Mutating an antibody Fv against a Dyadobacter single-stranded DNA-binding protein

The starting design was an antibody Fv set against a plasmid-derived single-stranded DNA-binding protein from Dyadobacter. All structures were computed, and every statement about binding rested on prediction rather than measurement. Residues were numbered sequentially along each chain.

Target: MQNLTIIGNLGDDAKQVDLKDWKPFLAFSVACTRKNKAGESLTQWYNCRTSNLALLEHLTKGKKLHISGRPDFSTFTDKDGEAKVSVNISVDRIDLI

Starting design: VH: EVQLVQSGAEVKKPGESLKISCKGSGYTFTDYDMHWVRQAPGQRLEWMGSIDTKKGTTAYNQKFKDRFVFSLDTSVSTAYLQISSLKAEDTAVYYCARDYRNTLAYWGQGTTVTVSS VL: DIQMTQSPSSVSASVGDRVTITCSASQLIWPLLNWYQQKPGKAPKLLIYHVKYLQSGVPSRFSGSGSGTDFTLTISSLQPEDFATYYCQYYWLSRATFGGGTKLEIK

This is the structural model for those sequences.
């Protein structure tokens, strides 16, 4: 079992995804900002999804969220040749703060 | 039936502004996002952005975040694309396209914009 | 930002040929990958949605496949009306990223 808990802000309004052969779900991105030892702000984005469609009208841009769920990580190389990580969360719990 | 009808062709000079309309019919206008897509002569399709027709929130392609403004008049089921400070490079066909289940299944006929001195 | 790279940029073919067009994403994507056909002077027309499903009214000679980052549109036996430009497109969170297009020309 893997679990990831984050507190962050919605980047944009959540959207419903209607993919053929899948149950509908909501998708959204959450930003978590931290400072490094040099005092620079670092932002980590998380790609979140939830099967709770009733949240659509509540998950609006800028909302502060407490999220826990099951993470999935994938890597890719961006156009500049730099390795990047895509962080995805299948949400188990959302609390609006 | 779903239809998207766009305003007619425009011939403009650099520095002018224009506003293209896209009227939707045959469906509940506020249930589906509206997208704008540009195609310069002989060029590829370029996604410009979208607008949530219920909330009015926009998502812009970073290339089009300046001089291009999406708006709505939901009382007449119409989306608008406004282009200010026109440049010759804005010469293109501009399409509106309606979302359906994460596709662009419905398209307007296109509005040809010509910007020349 | 997800980029869609389409190849080839053009292809010459004869009626009856089998034609394959590829589309590659810069990272793993959901199977919300669509294909459009555009003829000169016309708006694009949706052919295939969500990788492999034919839009209503599209002939069965068109098919789509792929997963992850690599996707393919296939025309099994090219007809005269199939000479057009084809675009792949990824749809995610109200954003629609098009590939560069593939122009299919008569040989």
């Amino acid at each position: 079992m893997q679990n990831l808990t984050i507190i962050g802000n919605l980047g944009d309004d959540a959207k419903q995804v209607d993919l053929k052969d899948w149950k509908p779900f909501l998708a959204f991105s959450v930003a978590c900002t931290r400072k490094n030892k040099a005092g620079e702000s670092l932002t980590q984005w998380y790609n979140c999804r939830t099967s709770n469609l009733a949240l659509l009208e509540h998950l609006t841009k800028g909302k502060k969220l407490h999220i826990s769920g099951r993470p999935d990580f994938s890597t890719f190389t961006d156009k500049d040749g730099e390795a990047k990580v895509s962080v995805n969360i299948s949400v188990d719990r959302i609390d609006l703060i | 039936e779903v239809q998207l009808v766009q305003s007619g062709a425009e011939v403009k000079k650099p520095g002018e502004s224009l506003k293209i309309s896209c009227k939707g019919s045959g469906y509940t206008f506020t249930d589906y996002d509206m997208h704008w897509v540009r195609q310069a002569p002989g060029q590829r399709l370029e996604w410009m952005g979208s607008i949530d027709t219920k909330k009015g929130t926009t998502a812009y392609n970073q290339k089009f975040k300046d001089r291009f403004v999406f708006s709505l008049d939901t009382s007449v089921s119409t989306a608008y694309l406004q282009i200010s400070s026109l440049k010759a490079e804005d010469t293109a066909v501009y399409y509106c396209a309606r979302d359906y289940r994460n596709t662009l299944a419905y398209w307007g006929q296109g509005t040809t914009v010509t910007v020349s001195s | 930002d997800i980029q869609m790279t389409q190849s080839p940029s053009s292809v010459s073919a004869s009626v009856g040929d089998r034609v394959t067009i590829t589309c590659s994403a810069s990272q793993l994507i959901w199977p919300l990958l669509n294909w459009y056909q555009q003829k000169p002077g016309k708006a694009p027309k949706l052919l295939i949605y969500h990788v492999k499903y034919l839009q209503s009214g599209v002939p069965s000679r068109f098919s789509g496949s792929g997963s992850g980052t690599d996707f393919t549109l296939t025309i099994s036996s090219l007809q005269p009306e199939d000479f057009a430009t084809y675009y792949c497109q990824y749809y995610w969170l109200s954003r629609a990223t098009f590939g560069g297009g593939t122009k299919l020309e008569i040989k």

The Fv sat over the target's D18 to W22 loop and the neighboring strands. VL P31, L32, Y49, H50 and Y53 gathered around target L19 and K20, while VL W30 and W92 covered a patch formed by target V17, W22, F25, A27 and R49. VH D33 and D52 made salt bridges with target K15, and VH K55 made one with target D13. Each trial was compared with the parent sequence, meaning the best design up to that point.

Trial 1 was VL Y49K. Owing to this mutation, the complex was predicted to weaken greatly. The framework tyrosine had packed against target K20, and the variant could not be placed with confidence. Lysine probably suited the spot poorly, replacing a flat ring with a positive charge beside another.

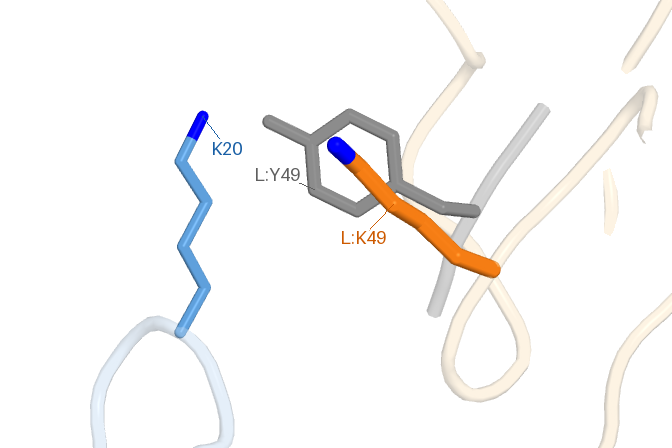
VL Y49K beside target K20, with the old side chain in gray, the new one in orange and the target in blue. The close-ups each come from a single predicted structure, whose polar contacts are dashed; the text follows the consensus of the predictions, so the two can differ.

In trial 2, the VL P31M change hurt predicted binding badly. Methionine lay against target L19 just as proline had, so the contacts did not explain the loss. Proline's rigid ring may have helped shape CDR-L1.

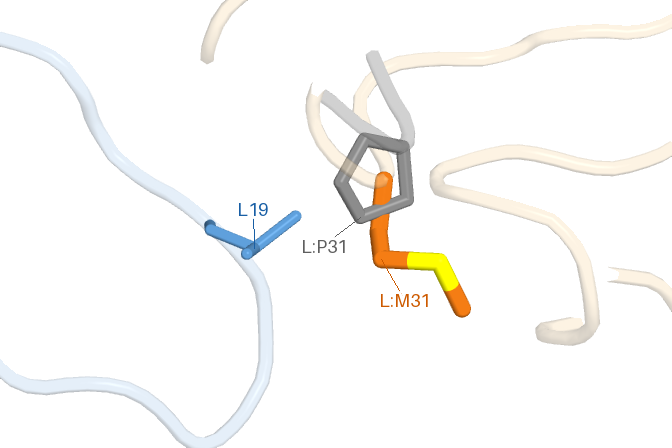
VL P31M with target L19.

Trial 3 set VL H50Y against the parent sequence, and its modelled binding was far inferior. In CDR-L2, the histidine had rested on target L19 and K20 and hydrogen-bonded to the K20 backbone. No reliable pose emerged for tyrosine, whose longer side chain may not have fitted so near the target's main chain.

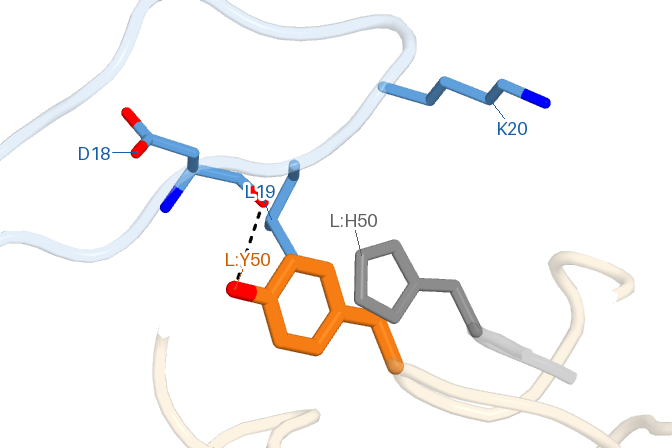
VL H50Y with target D18, L19 and K20.

With VL W30L in trial 4, the computed complex weakened. Tryptophan had spanned target W22, F25 and R49, whereas leucine reached only W22. VL P31 picked up target W22 and VL L32 picked up target V17, but these gains apparently could not replace a broad aromatic face.

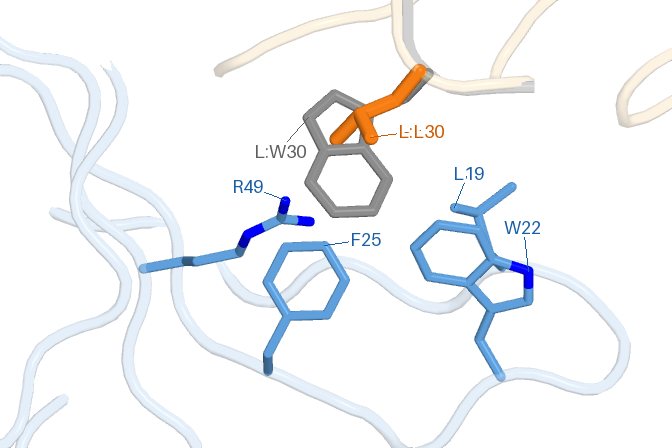
VL W30L with target L19, W22, F25 and R49.

Trial 5 combined VH R101V with VL Q27L/L28F/Y53F, a change that sharply hurt predicted binding. In the parent sequence, VH R101 had packed on target D18, VL Q27 had met target F76, VL L28 had grazed target S74, and VL Y53 had engaged target K20 and D21. The variant's placement was uncertain, and no single mutation could be blamed.

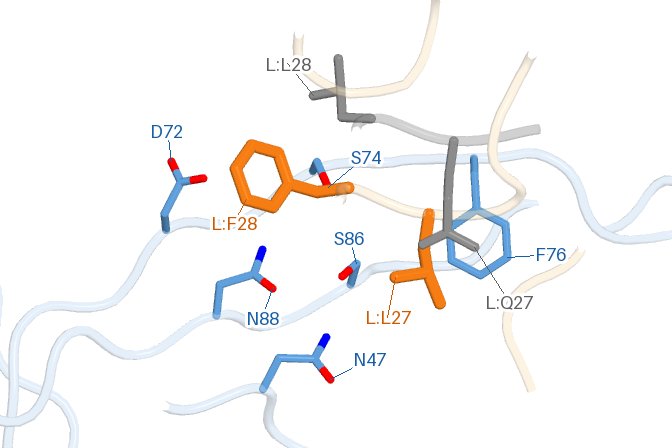
VL Q27L/L28F near target D72, S74, F76 and S86.

The VL W92L variant of trial 6 was far inferior to the parent sequence in predicted binding. From CDR-L3, tryptophan had covered target V17, F25 and A27, while leucine only brushed V17 and A27. Nearby contacts rearranged, with VL W30 leaving target W22 and gaining A27. The large ring seemed necessary to fill this hydrophobic patch.

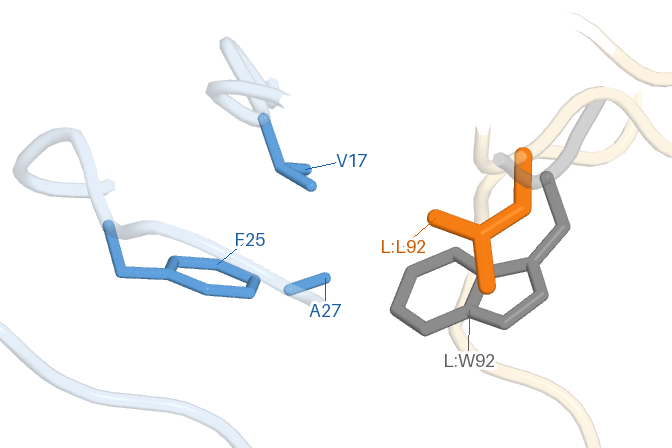
VL W92L with target V17, F25 and A27.

Trial 7 introduced VL L32F, and the complex was expected to weaken greatly as a result. Leucine had sat against target L19, and phenylalanine gave no trustworthy pose. The space beside L19 was probably too tight for a rigid aromatic ring.

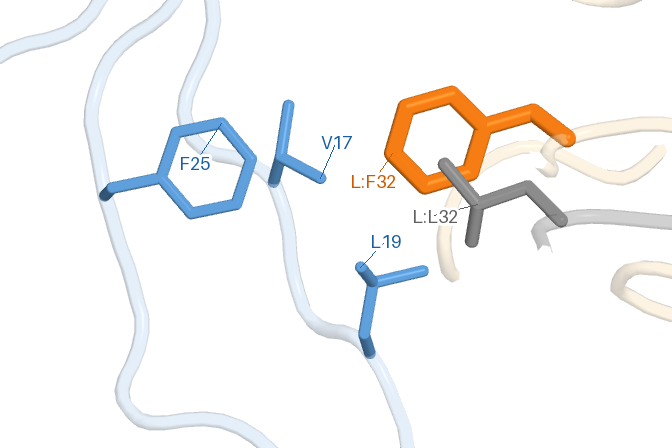
VL L32F with target V17, L19 and F25.

In trial 8, the VH R101K change was neutral for predicted binding. Lysine packed on target D18 from CDR-H3 as arginine had, consistent with their similar reach and charge. The parent sequence was retained.

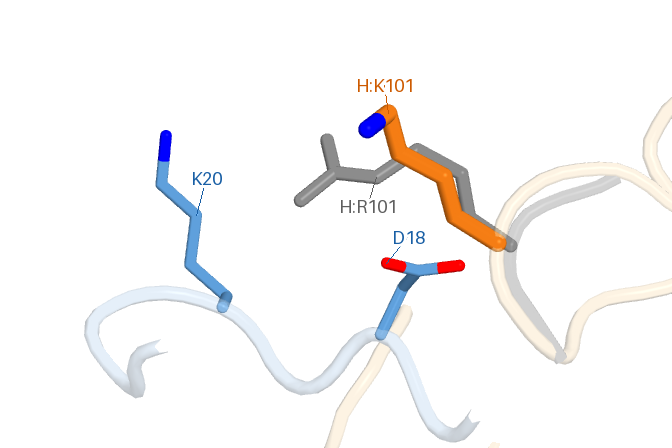
VH R101K with target D18 and K20.

Trial 9 compared VH N102S plus VL L28K/L32T/Y53F with the parent sequence, and modelled binding was superior. VH S102 gave up asparagine's hydrogen bond to the target D18 backbone and just reached target V17. VL K28 made no lasting contact, and the smaller VL T32 still met target L19. VL F53 stayed on target K20 but, lacking the hydroxyl, lost the hydrogen bond to target D21. VL W30 gained packing on target L19. These contacts did not clearly explain the improvement, and no mutation could be credited alone. All four were carried into the new parent sequence.

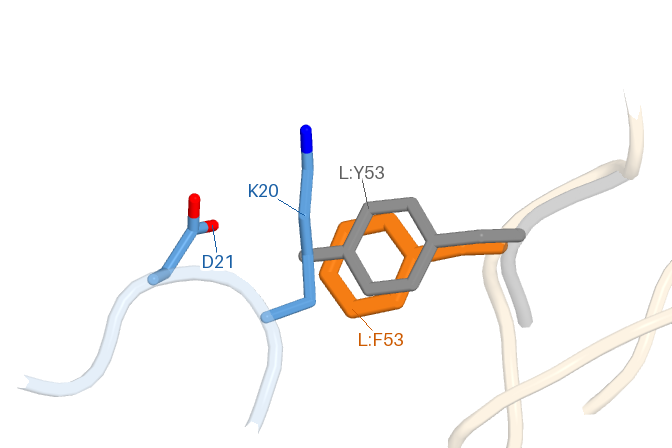
VL Y53F with target K20 and D21.

Trial 10 made VH D52G and VL Y49F/H50W/L93G, which greatly weakened the predicted complex. The mutations removed VH D52's salt bridge with target K15 and the VL L93 side chain that had packed on target K15 and A27. They also altered both VL Y49 and H50 beside target K20. With no dependable pose, their effects could not be separated.

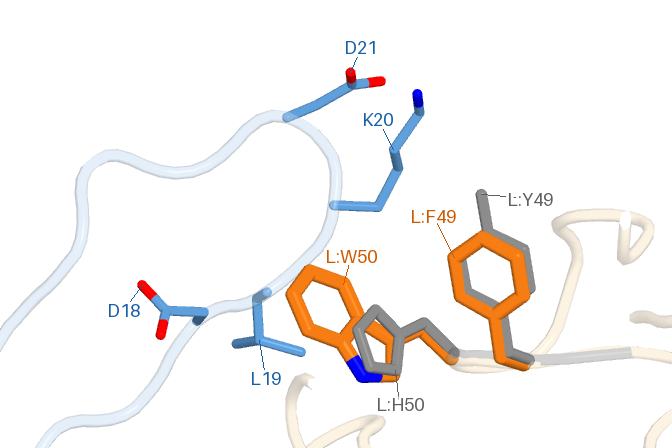
VL Y49F/H50W near target D18, L19, K20 and D21, with the variant laid onto the parent sequence's pose.

In trial 11, the change of VH D33E with VL P31D/T32L/F53Y was computed to hurt binding severely. VH E33 only skimmed target K15, as aspartate had in this comparison. VL D31 lost proline's packing on target L19, VL L32 met target V17 instead of L19, and VL Y53 stayed on target K20. VL W30 also left target L19. Stripping contacts from that leucine, with a carboxylate introduced nearby, was a plausible cause.

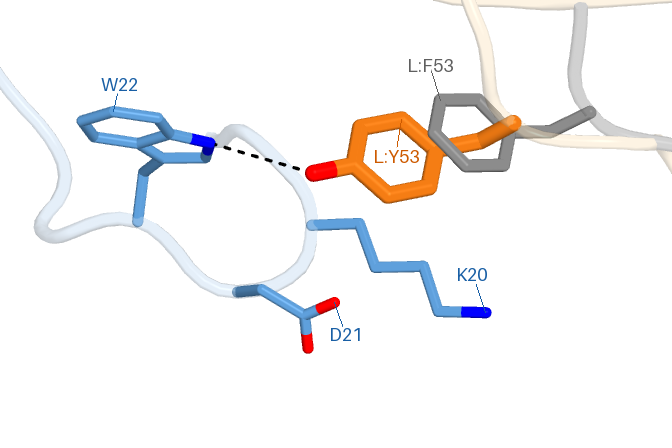
VL F53Y with target K20, D21 and W22.

Trial 12 tested VH R101Y, whose predicted binding was indistinguishable from that of the parent sequence. Tyrosine kept the packing on target D18 and added target K20. VH S102 gained a hydrogen bond to the target D18 backbone, while VL T32 lost target L19. Positive charge thus appeared dispensable at VH 101. The mutation was not carried forward.

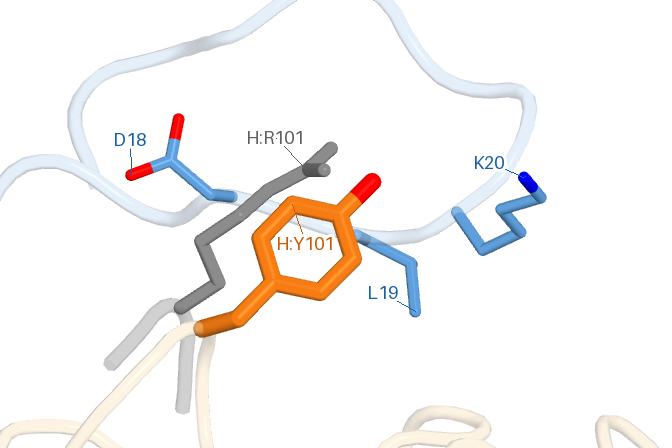
VH R101Y with target D18, L19 and K20.

Owing to VL W30Y in trial 13, the modelled complex strengthened. Tyrosine gave up tryptophan's contact with target L19 but kept target W22, F25 and R49, and it added a hydrogen bond to R49. VL P31 also gained packing on target W22. Unlike leucine, tyrosine preserved an aromatic face, and its hydroxyl likely suited the arginine at the edge of the patch. This variant became the parent sequence.

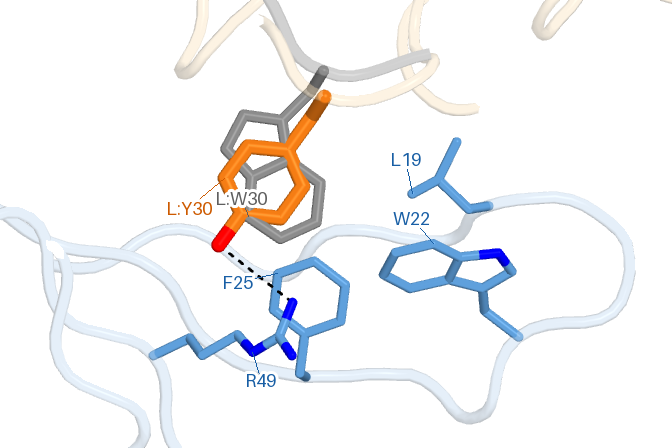
VL W30Y with target L19, W22, F25 and R49.

Trial 14 joined VH S102Y to VL P31T/Y49S/L93D, and the change hurt predicted binding badly. VL P31 had packed on target L19 and W22, VL Y49 on target K20, and VL L93 on target K15 and A27. All became smaller or more polar, while VH 102 grew bulky beside target V17. No convincing pose was found, and any of these could have contributed.

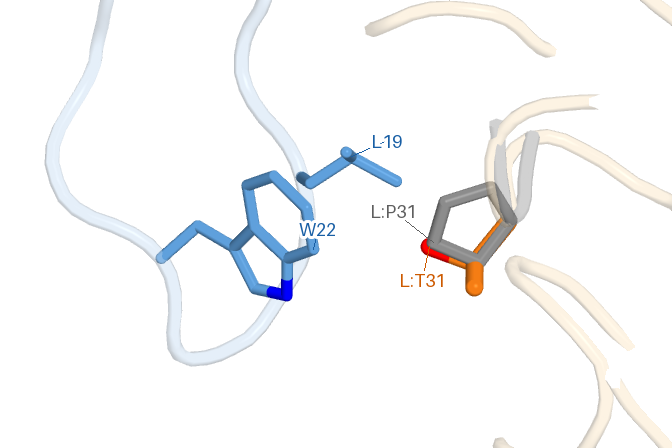
VL P31T near target L19 and W22, with the variant laid onto the parent sequence's pose.

In trial 15, VH S102M proved far inferior to the parent sequence in computed binding. Methionine packed on target V17, which serine had scarcely reached. However, VL Y30 lost target F25, VL T32 and H50 lost target L19, and VH D52 came close to the like charge of target D13. The longer side chain may have nudged the Fv out of position.

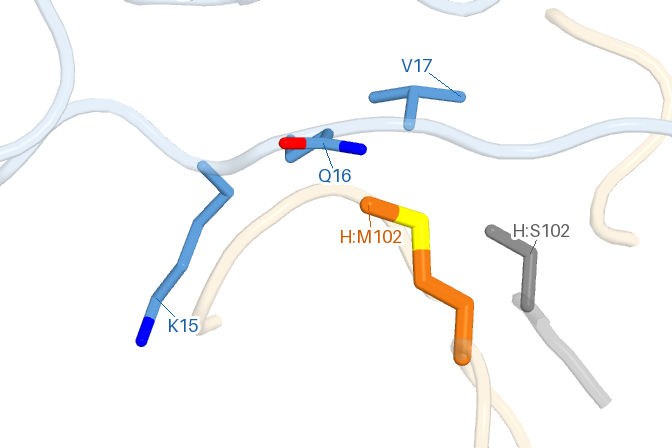
VH S102M with target K15, Q16 and V17.

Trial 16 carried VH D33E/D52V and VL P31K/W92I, and the complex was predicted to weaken drastically. Both VH aspartates had formed salt bridges with target K15, VL P31 had lain on target L19 and W22, and VL W92 had covered target V17, F25 and A27. The pose became unreliable. The result agreed with the earlier single mutations at VL 31 and 92 but isolated no cause.

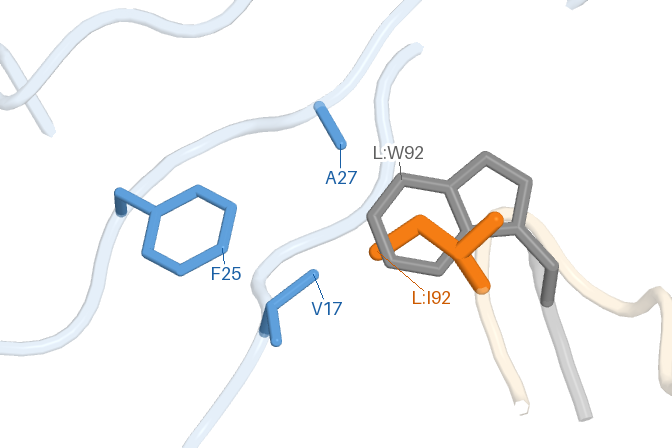
VL W92I with target V17, F25 and A27.

In trial 17, the VL K28G/Y30F/P31D/F53Y change greatly hurt expected binding. VL G28 lost lysine's faint contact with target D72 and S74. VL F30 kept packing on target R49 but lost the hydrogen bond, along with target W22 and F25. VL D31 left target W22 and only grazed L19. VL Y53 regained its hydrogen bond to target D21, which apparently could not offset the losses in CDR-L1.

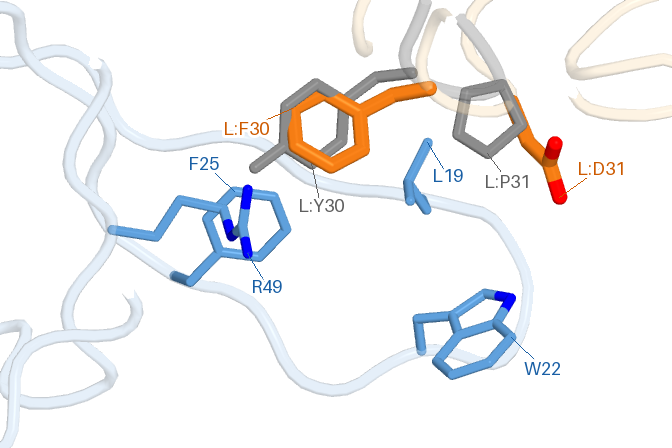
VL Y30F/P31D with target L19, W22, F25 and R49.

The best design overall came from trial 13 and carried VH N102S and VL L28K/W30Y/L32T/Y53F. Its interface was modelled with confidence, and its predicted binding was far better than that of the starting design.

Final design: VH: EVQLVQSGAEVKKPGESLKISCKGSGYTFTDYDMHWVRQAPGQRLEWMGSIDTKKGTTAYNQKFKDRFVFSLDTSVSTAYLQISSLKAEDTAVYYCARDYRSTLAYWGQGTTVTVSS VL: DIQMTQSPSSVSASVGDRVTITCSASQKIYPTLNWYQQKPGKAPKLLIYHVKFLQSGVPSRFSGSGSGTDFTLTISSLQPEDFATYYCQYYWLSRATFGGGTKLEIK

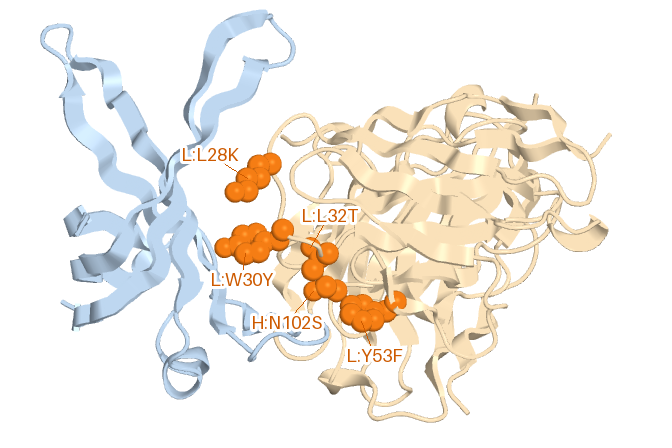
The final complex, with the target in pale blue, the Fv in pale orange and the side chains that differ from the start as orange spheres.

The predictions favored aromatic cover for the target's hydrophobic patch: tryptophan at VL 92 over target V17, F25 and A27, and tyrosine at VL 30 against target W22 and F25, hydrogen-bonded to R49. Around the target loop, they favored proline at VL 31 and a compact side chain at VL 32 beside L19, with VL Y49 and H50 holding K20. Phenylalanine served at VL 53 without a hydrogen bond to target D21. The best design also kept VH D33 and D52 and VL L93 and S94 around target K15, and VH K55 opposite target D13, though none was tested alone. VH 101 accepted arginine, lysine or tyrosine. The predictions argued against leucine in place of the VL 30 and 92 rings, lysine at VL 49, replacing VL P31, and added bulk at VL 32, VL 50 or VH 102.